# Mutating a nanobody against a NUDIX domain protein

The target is a NUDIX domain-containing protein from Candidatus Jorgensenbacteria.

Target sequence: MKQFTAVRSVIFHRDKILIIRESMRYAGGTQKGKYDFPGGKIEPGEQYDDAVKREVFEETGLRVKVGKPFHVGEWRPEINGERIQIIGIFFECSLSGDSEVKLSSAHDAYKWIEPEEYKQHNITEETERAFKAYLLK

Starting nanobody, numbered sequentially rather than by an antibody scheme: EVQLVESGGGLVQPGGSLRLSCTASGMISKDYNMGWYRQAPGNQRELAATITNSGSTLYADSVKGRFTISRDKNTVYLQMNSLKPEDTAVYYCHLKDGPSGILSVMYWGQGTQVTVSS

Computed backbone of the complex, before any changes:
């Protein structure tokens, strides 16, 4: 079974947190139409904080400072007939630049939401768990 | 399958300049990002610069203002000015192709040595 480590970024700005929606048109998407935190897999040999900064920038155009890890998630999607194990590490992040979001083609919508209102949005199960962990710390 | 061919490394004195280039070939999707990582002896590989398909750029703090990344279709360039001994490293071209997150496919060049020494 292939295993990956992913980083996820809880970007805090003006008392709100950024969530982005996976595009309905992306063939490789496993959570189409659902909101999640910006992030992606760490490349072999890449420092984890570089991975956070790179993935946030690639997906949202935002520049961030990487704060504390606060949650570890695990999920096991089946992708192209293959079961994959993903360990996700969730980081607090803050903006170090402009707040204008410019999504990549993998995502088609974004929202800045009040953290406590997370259940009002169509989010993934692991995103829900991460919001719960964020609010309890 | 994507192949990355790098060039432009070499030996230069402190304060000098070098220009790296990297050309991608093969089956690449319409949306892909390119960039440069570097690895000094005894250190971990680190991001130096990245450029998105739309031309937006991100730089490591250690190279801001001295390095400029640019892109012409499937070729990425790294202009390195005001080079310091600390910039001595193997520089790797990088291409990220495909959907965001876990399904993206990452390609690496073989690396080109940059040595800044008096």
């Amino acid at each position: 079974m292939k295993q990956f480590t992913a980083v996820r970024s809880v970007i805090f700005h003006r008392d709100k947190i950024l969530i982005i929606r996976e595009s309905m048109r992306y063939a490789g998407g496993t959570q189409k139409g659902k909101y999640d935190f910006p992030g992606g897999k760490i490349e072999p040999g890449e420092q984890y904080d570089d991975a956070v900064k790179r993935e946030v920038f690639e997906e949202t155009g935002l520049r961030v400072k990487v704060g504390k890890p606060f949650h570890v998630g695990e999920w096991r999607p089946e992708i192209n007939g293959e079961r994959i194990q993903i360990i996700g590490i969730f980081f607090e992040c803050s903006l170090s630049g402009d707040s204008e979001v410019k999504l990549s083609s993998a995502h088609d919508a974004y929202k800045w939401i009040e953290p406590e209102e997370y259940k009002q949005h169509n989010i993934t199960e692991e995103t829900e768990r991460a919001f719960k962990a964020y609010l309890l710390k | 399958e994507v192949q990355l061919v790098e060039s432009g490394g070499g030996l230069v004195q402190p304060g000098g300049s070098l220009r790296l280039s990297c050309t991608a070939s093969g089956m690449i999707s319409k949306d892909y990002n390119m960039g440069w990582y570097r690895q000094a002896p005894g250190n971990q590989r680190e991001l130096a610069a990245t450029i998105t398909n739309s031309g937006s750029t991100l730089y490591a703090d250690s190279v801001k203002g001295r390095f400029t990344i640019s892109r012409d279709k499937n070729t990425v360039y790294l202009q390195m000015n005001s080079l310091k001994p600390e910039d001595t490293a193997v520089y790797y071209c990088h291409l990220k192709d495909g959907p965001s997150g876990i399904l993206s496919v990452m390609y690496w060049g073989q690396g080109t040595q940059v040595t800044v020494s008096s």

Every structure here, and every gain or loss in binding, is a computational estimate rather than a measurement.

## 1. T57A, L58A and S104D

In the binder's CDR2, Thr57 makes a backbone hydrogen bond with target Arg63, and Leu58 packs against target Phe57 and Arg63. In CDR3, Ser104 makes a backbone hydrogen bond with target Lys41.

With these mutations in place, predicted binding falls sharply, and the starting sequence remains the baseline. No reliable pose emerges. Losing the leucine's hydrophobic surface may matter, but the three effects cannot be separated.

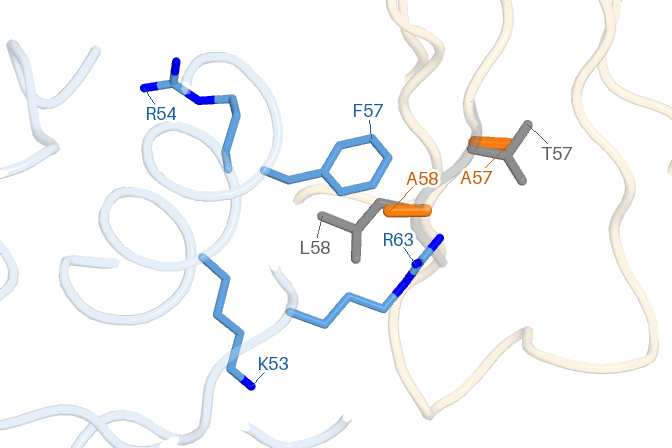
L58A and T57A near target Lys53, Arg54, Phe57 and Arg63, with old side chains gray, new ones orange and target residues blue. Here and below, any dashes link polar atoms that lie close in one sampled model; the discussion ignores those that don't recur across predictions.

## 2. I102D

Binder Ile102, in CDR3, packs against target Phe4, Lys41 and Ile86 and has a backbone hydrogen bond with Lys41.

The variant's predicted affinity comes out ahead, and I102D enters the baseline. Aspartate keeps the backbone bond and the Ile86 contact, while adding a salt bridge to target Arg8 and a hydrogen bond to target Trp75. Neighboring Gly101 gains a backbone-to-backbone bond with target Lys41. The site looks hydrophobic, but it apparently holds polar partners that isoleucine cannot use.

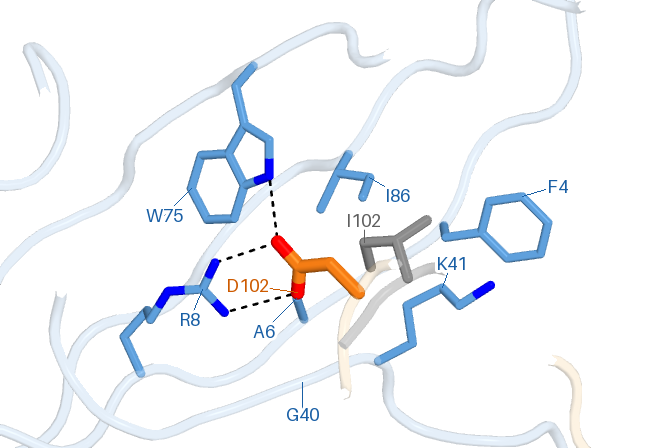
I102D among target Phe4, Arg8, Lys41, Trp75 and Ile86.

## 3. T57R, S100F and D102L

Binder Thr57 has its backbone bond with target Arg63, Ser100 rests on target Tyr26, and Asp102 engages target Arg8 and Trp75.

This combination impairs predicted binding and is set aside. Arg57 preserves the backbone bond, and Phe100 only grazes the tyrosine. Leu102 still packs against target Ile86 but forms neither the salt bridge nor the tryptophan bond, a plausible cost given design 2.

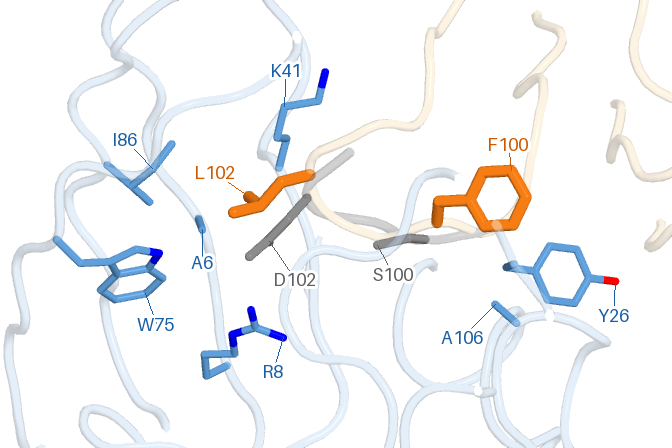
D102L and S100F with target Arg8, Tyr26, Lys41, Trp75 and Ile86.

## 4. K96Y

Binder Lys96, in CDR3, forms salt bridges with Glu55 and Glu58 on a target helix, close to the like-charged Arg54.

For this binder, K96Y is predicted to hinder binding severely, so lysine stays. Tyrosine packs against the glutamates and hydrogen-bonds to Glu55, but it cannot offset their charge. Pairing with this acidic patch seems to be worth more than relief from the nearby arginine.

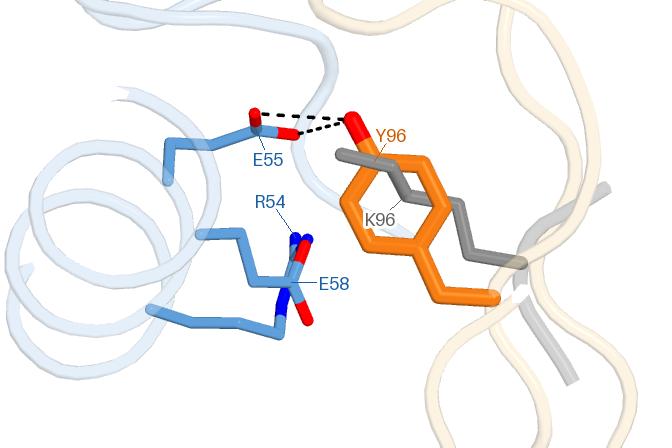
K96Y beside target Arg54, Glu55 and Glu58.

## 5. T52I, T57S and L103F

In the binder's CDR2, Thr52 packs against target Phe57 and Glu58, and Thr57 bonds to target Arg63. In CDR3, Leu103 touches target Thr30, Pro77 and Ile79.

With all three in place, modelled binding rises, and they join the baseline. Ile52 and Ser57 keep their predecessors' contacts. Phe103 lies against target Phe4, Pro77, Ile79 and Ile86, although Asp102 loses its hydrogen bonds in this model. Better burial of nonpolar surface at 52 and 103 could explain the gain, but neither mutation is tested alone.

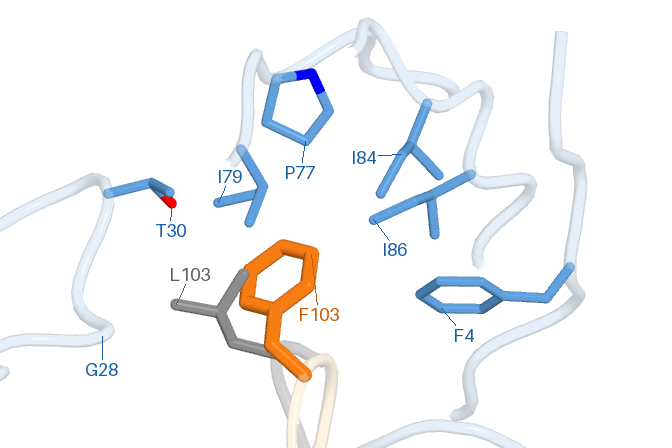
L103F among target Phe4, Thr30, Pro77, Ile79 and Ile86.

## 6. I52L, P99D, D102R and F103W

Binder Ile52 covers target Phe57 and Glu58, and Pro99 packs against target Tyr26 and Ala106. Asp102 pairs with target Arg8, while Phe103 occupies the patch around target Ile79.

The computed affinity comes out behind, leaving the baseline unchanged. Leu52 keeps the same partners, Asp99 trades packing for a hydrogen bond to target Ser105, and Trp103 touches target Lys41, Ile79 and Ile86. Arg102 finds salt bridges with target Asp36 and Glu59, but places its positive charge beside Arg8. That repulsion and the lost proline packing may outweigh the new bonds.

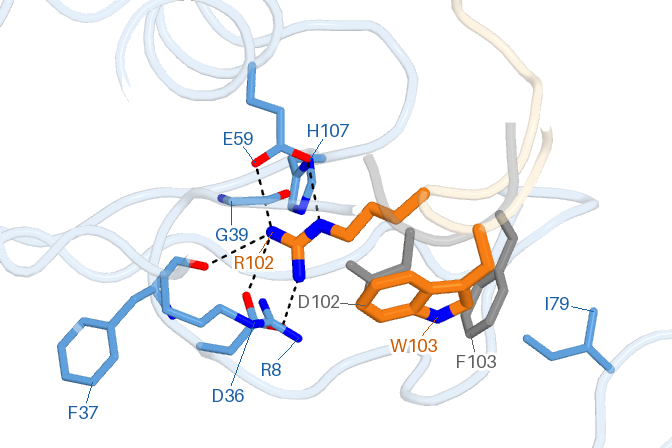
D102R and F103W with target Arg8, Asp36, Phe37, Gly39, Glu59 and Ile79.

## 7. T50N, K96R, S100K and M106G

Binder Thr50, in CDR2, packs against target Phe57. In CDR3, Lys96 pairs with target Glu55 and Glu58, Ser100 contacts target Tyr26, and Met106 rests on target Glu43.

Together these mutations improve predicted binding, and all are carried forward. Asn50 hydrogen-bonds to target Glu58. Arg96 keeps the Glu58 salt bridge and packs against target Glu43 and Arg54. Lys100 gains a salt bridge to target Glu22 and lies along Tyr26, Ala106 and His107. Gly106 has little contact with Glu43, which binder His94 now hydrogen-bonds to, while binder Arg45 gains a backbone bond with target Gln47. The set seems to match the acidic surface better, though no single mutation can take the credit.

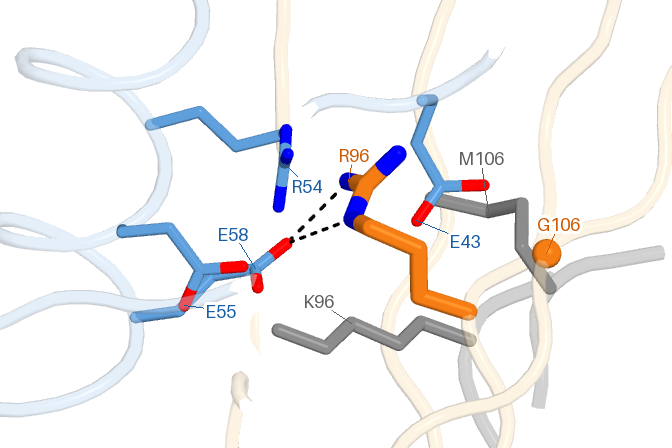
K96R and M106G near target Glu43, Arg54, Glu55 and Glu58.

## 8. G101L

Binder Gly101, in CDR3, uses its backbone to hydrogen-bond with target Glu59 and the backbone of target Lys41.

G101L greatly hinders binding in the prediction, so glycine is kept. Leucine packs against target Glu55 and Glu58, but the glycine's bonds disappear, as does a backbone bond between binder Pro99 and target Ser104. A side chain here probably prevents the loop from lying close enough to the target.

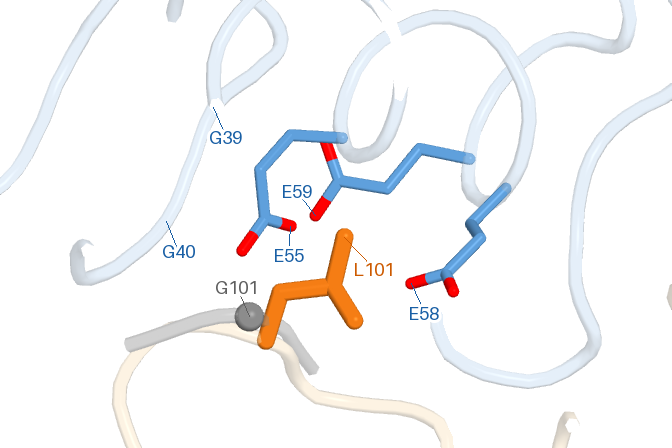
G101L beside target Gly39, Gly40, Glu55, Glu58 and Glu59.

## 9. R96A

Binder Arg96 forms a salt bridge with target Glu58 and packs against target Glu43 and Arg54.

With R96A in place, expected binding drops steeply, and the baseline stands. The complex cannot be modelled with confidence, so the new contacts are unknown. Alanine removes both reach and charge. Since bulky, neutral tyrosine also fares badly, charge is likely the important feature.

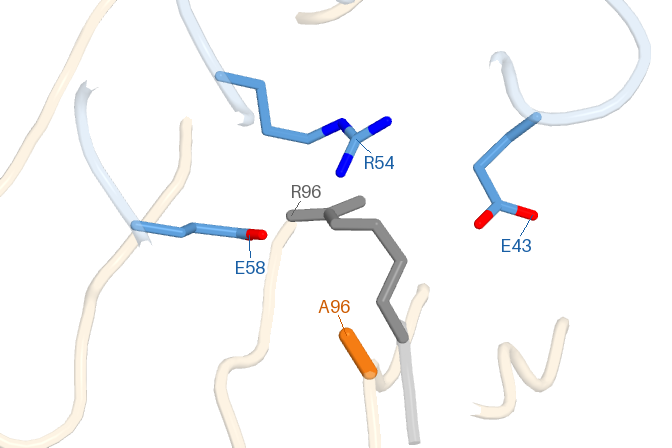
R96A with target Glu43, Arg54 and Glu58.

## 10. I52H, S56L, S57L and F103M

Binder Ile52 and Ser56 both touch target Phe57, and Ser57 has the backbone bond with target Arg63. Phe103 packs against target Thr30, Pro77 and Ile79.

Set against the baseline, this variant comes out behind in predicted affinity and is dropped. His52 adds hydrogen bonds to the target backbone at Phe57 and Glu58, Leu56 reaches target Gly61 and Lys102, and Leu57 retains the backbone bond. However, Met103 keeps only Ile79, and binder Asn50 loses its bond to target Glu58. These losses may count for more than the added CDR2 contacts.

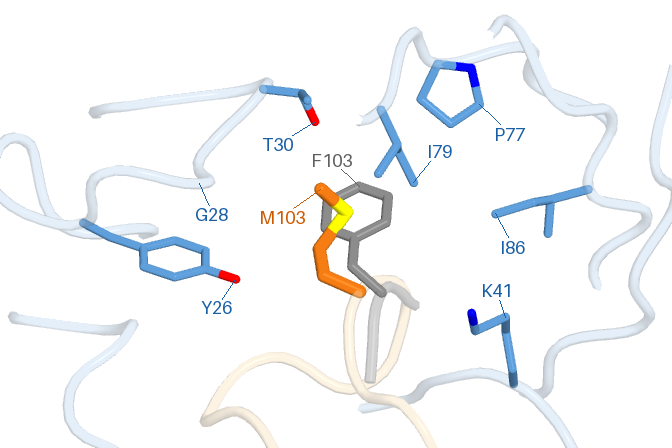
F103M near target Tyr26, Thr30, Pro77, Ile79 and Ile86.

## 11. G106D

Binder Gly106 sits at the fringe of target Glu43, making little contact.

This mutation strongly impairs modelled binding and is not adopted. Aspartate presses against Glu43, bringing negative charges together. Binder framework residues Arg45 and Leu47 also lose their contacts with target Gln47 and Asp50. Because the larger methionine is accommodated here in earlier designs, repulsion is a likelier cause than size.

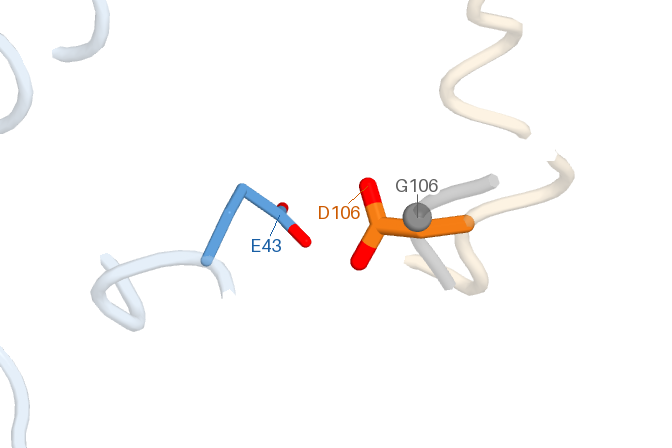
G106D next to target Glu43.

## 12. N50I, S56T, P99E and D102L

Binder Asn50 bonds to target Glu58, and Ser56 touches target Phe57. Pro99 packs against target Tyr26 and Ala106, while Asp102 again engages target Arg8 and Trp75.

These mutations are predicted to hinder binding, so the baseline holds. Ile50 packs against target Arg54 and Leu102 against target Ile79 and Ile86, while Thr56 and Glu99 make only glancing contact. Binder Lys100 also loses its salt bridge to target Glu22. The added packing appears to be a poor exchange for these polar interactions.

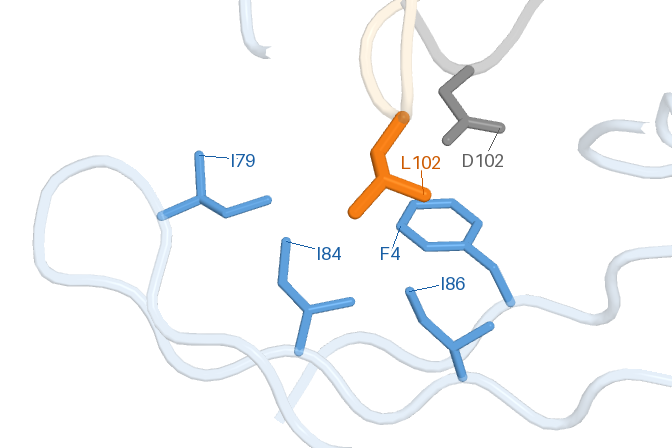
D102L near target Phe4, Ile79, Ile84 and Ile86, with the old binder superimposed on the new pose.

## 13. G101E

Binder Gly101 holds its backbone against target Lys41 and Glu59 through hydrogen bonds.

With glutamate in its place, computed binding falls a long way, and glycine stays. Glu101 forms a salt bridge with target Arg8, yet the backbone bonds are lost, just as with leucine. Similar outcomes for such different side chains suggest that this position needs glycine's small size or backbone flexibility.

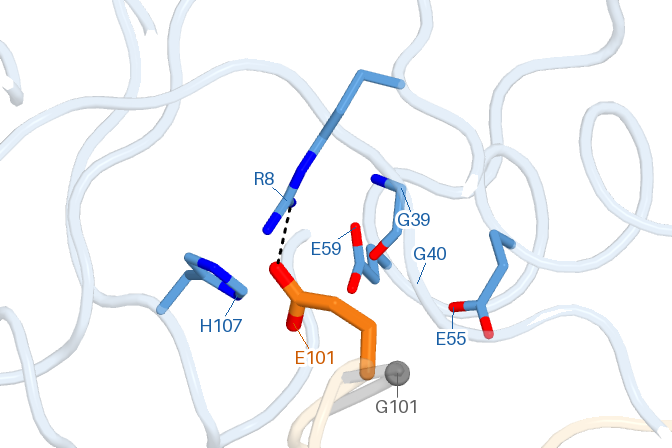
G101E among target Arg8, Gly39, Gly40, Glu55 and Glu59.

## 14. L58A, K100R, G101V and F103D

Binder Leu58 packs against target Phe57 and Arg63, and Lys100 pairs with target Glu22. Gly101 bonds to target Lys41 and Glu59, and Phe103 covers target Thr30, Pro77 and Ile79.

The predicted affinity comes out far behind, and nothing is carried forward. Without a trustworthy pose, any explanation is tentative. Replacing Gly101 is suspect from designs 8 and 13, but this design also trims Leu58 and puts a charge on a largely nonpolar patch.

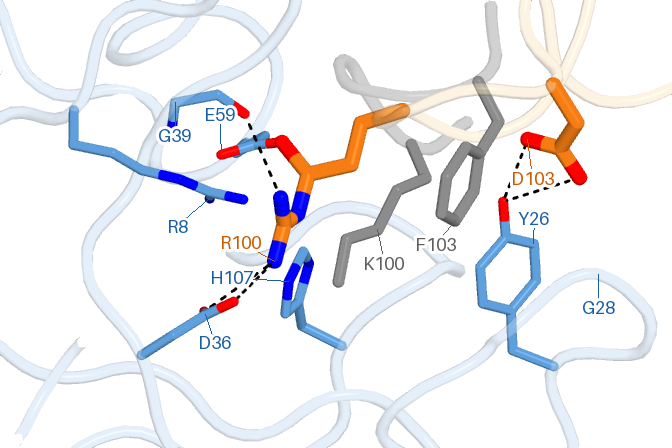
K100R and F103D with target Arg8, Tyr26, Gly28, Asp36, Glu59 and His107.

## 15. S54G, S57T and D102I

Binder Ser54, in CDR2, has no persistent target contact, and Ser57 bonds through its backbone to target Arg63. Asp102 contacts target Arg8, Trp75 and Ile86.

The combination heavily impairs predicted binding and is discarded. Gly54 still has no steady partner, Thr57 keeps the backbone bond, and Ile102 retains only Ile86. Position 102 is the likeliest cause, since this reverses the mutation isolated in design 2.

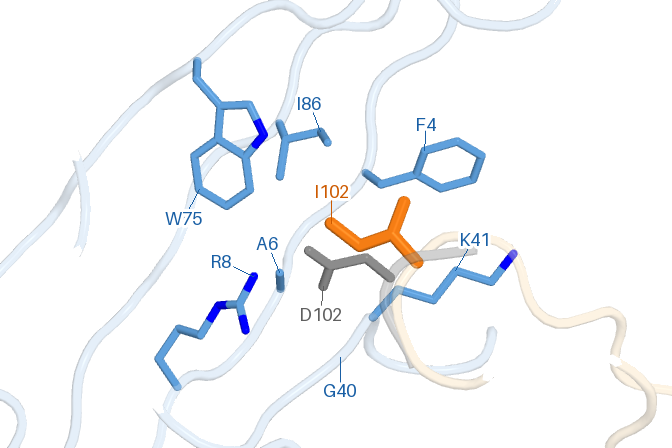
D102I among target Phe4, Arg8, Lys41, Trp75 and Ile86.

## 16. S56V, S57W, R96K and D102Q

Binder Ser56 and Ser57 contact target Phe57 and Arg63, respectively. Arg96 forms a salt bridge with target Glu58, and Asp102 forms one with target Arg8.

This set is expected to hinder binding greatly, and the baseline is retained. The pose is too uncertain for contacts to explain the result. Lysine serves at 96 in earlier baselines, so suspicion falls more on the lost charge at 102 or the added bulk in CDR2.

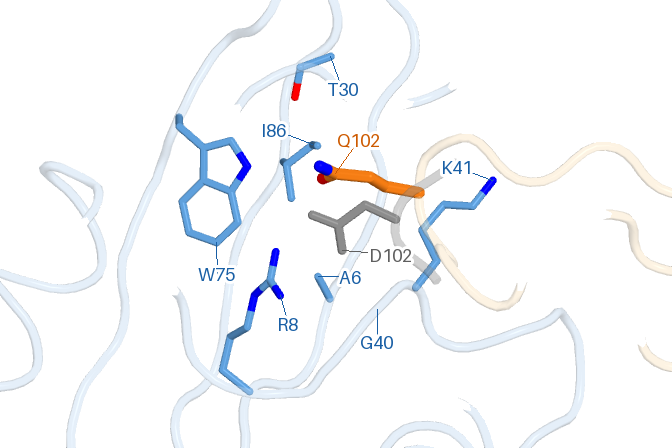
D102Q with target Arg8, Thr30, Lys41, Trp75 and Ile86.

## What the target wants from a binder

Design 7 is the best overall, with a confidently modelled interface and predicted binding far better than the starting nanobody's. It carries T50N, T52I, T57S, K96R, S100K, I102D, L103F and M106G.

Final sequence: EVQLVESGGGLVQPGGSLRLSCTASGMISKDYNMGWYRQAPGNQRELAANIINSGSSLYADSVKGRFTISRDKNTVYLQMNSLKPEDTAVYYCHLRDGPKGDFSVGYWGQGTQVTVSS

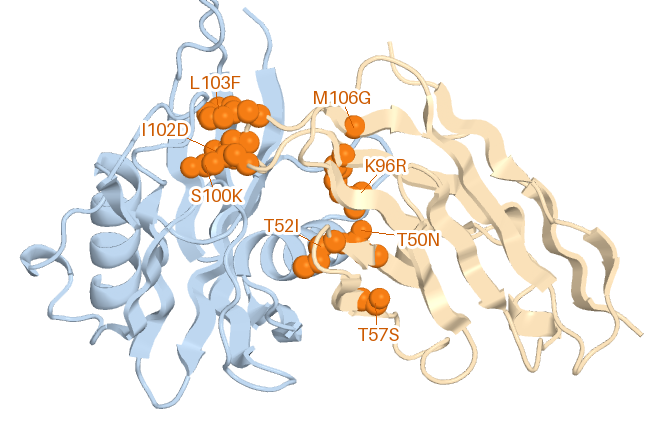
The whole final complex, with the target pale blue, the binder pale orange and side chains that differ from the start as orange spheres.

The clearest preferences, supported by single mutations, lie in the binder's CDR3. The predictions favor a long, positive side chain at 96 facing target Glu58, glycine at 101 for backbone bonding to target Lys41 and Glu59, and aspartate at 102 facing target Arg8 and Trp75.

On the weaker evidence of combined mutations, they favor Pro99 against target Tyr26, Lys100 reaching target Glu22, Phe103 on target Pro77 and Ile79, and glycine at 106. In CDR2, they favor Asn50 bonding to target Glu58, with hydrophobic Ile52 and Leu58 around target Phe57. Binder position 57 bonds through its backbone and shows no clear side-chain preference. Binder framework residues Tyr37, Gln44, Arg45, Leu47 and Trp108 also contact the target, but are never varied.

The changes to avoid, according to these predictions, are neutralizing binder position 96, adding a side chain at 101, giving up the negative charge at 102, and placing an acidic residue at 106 beside target Glu43.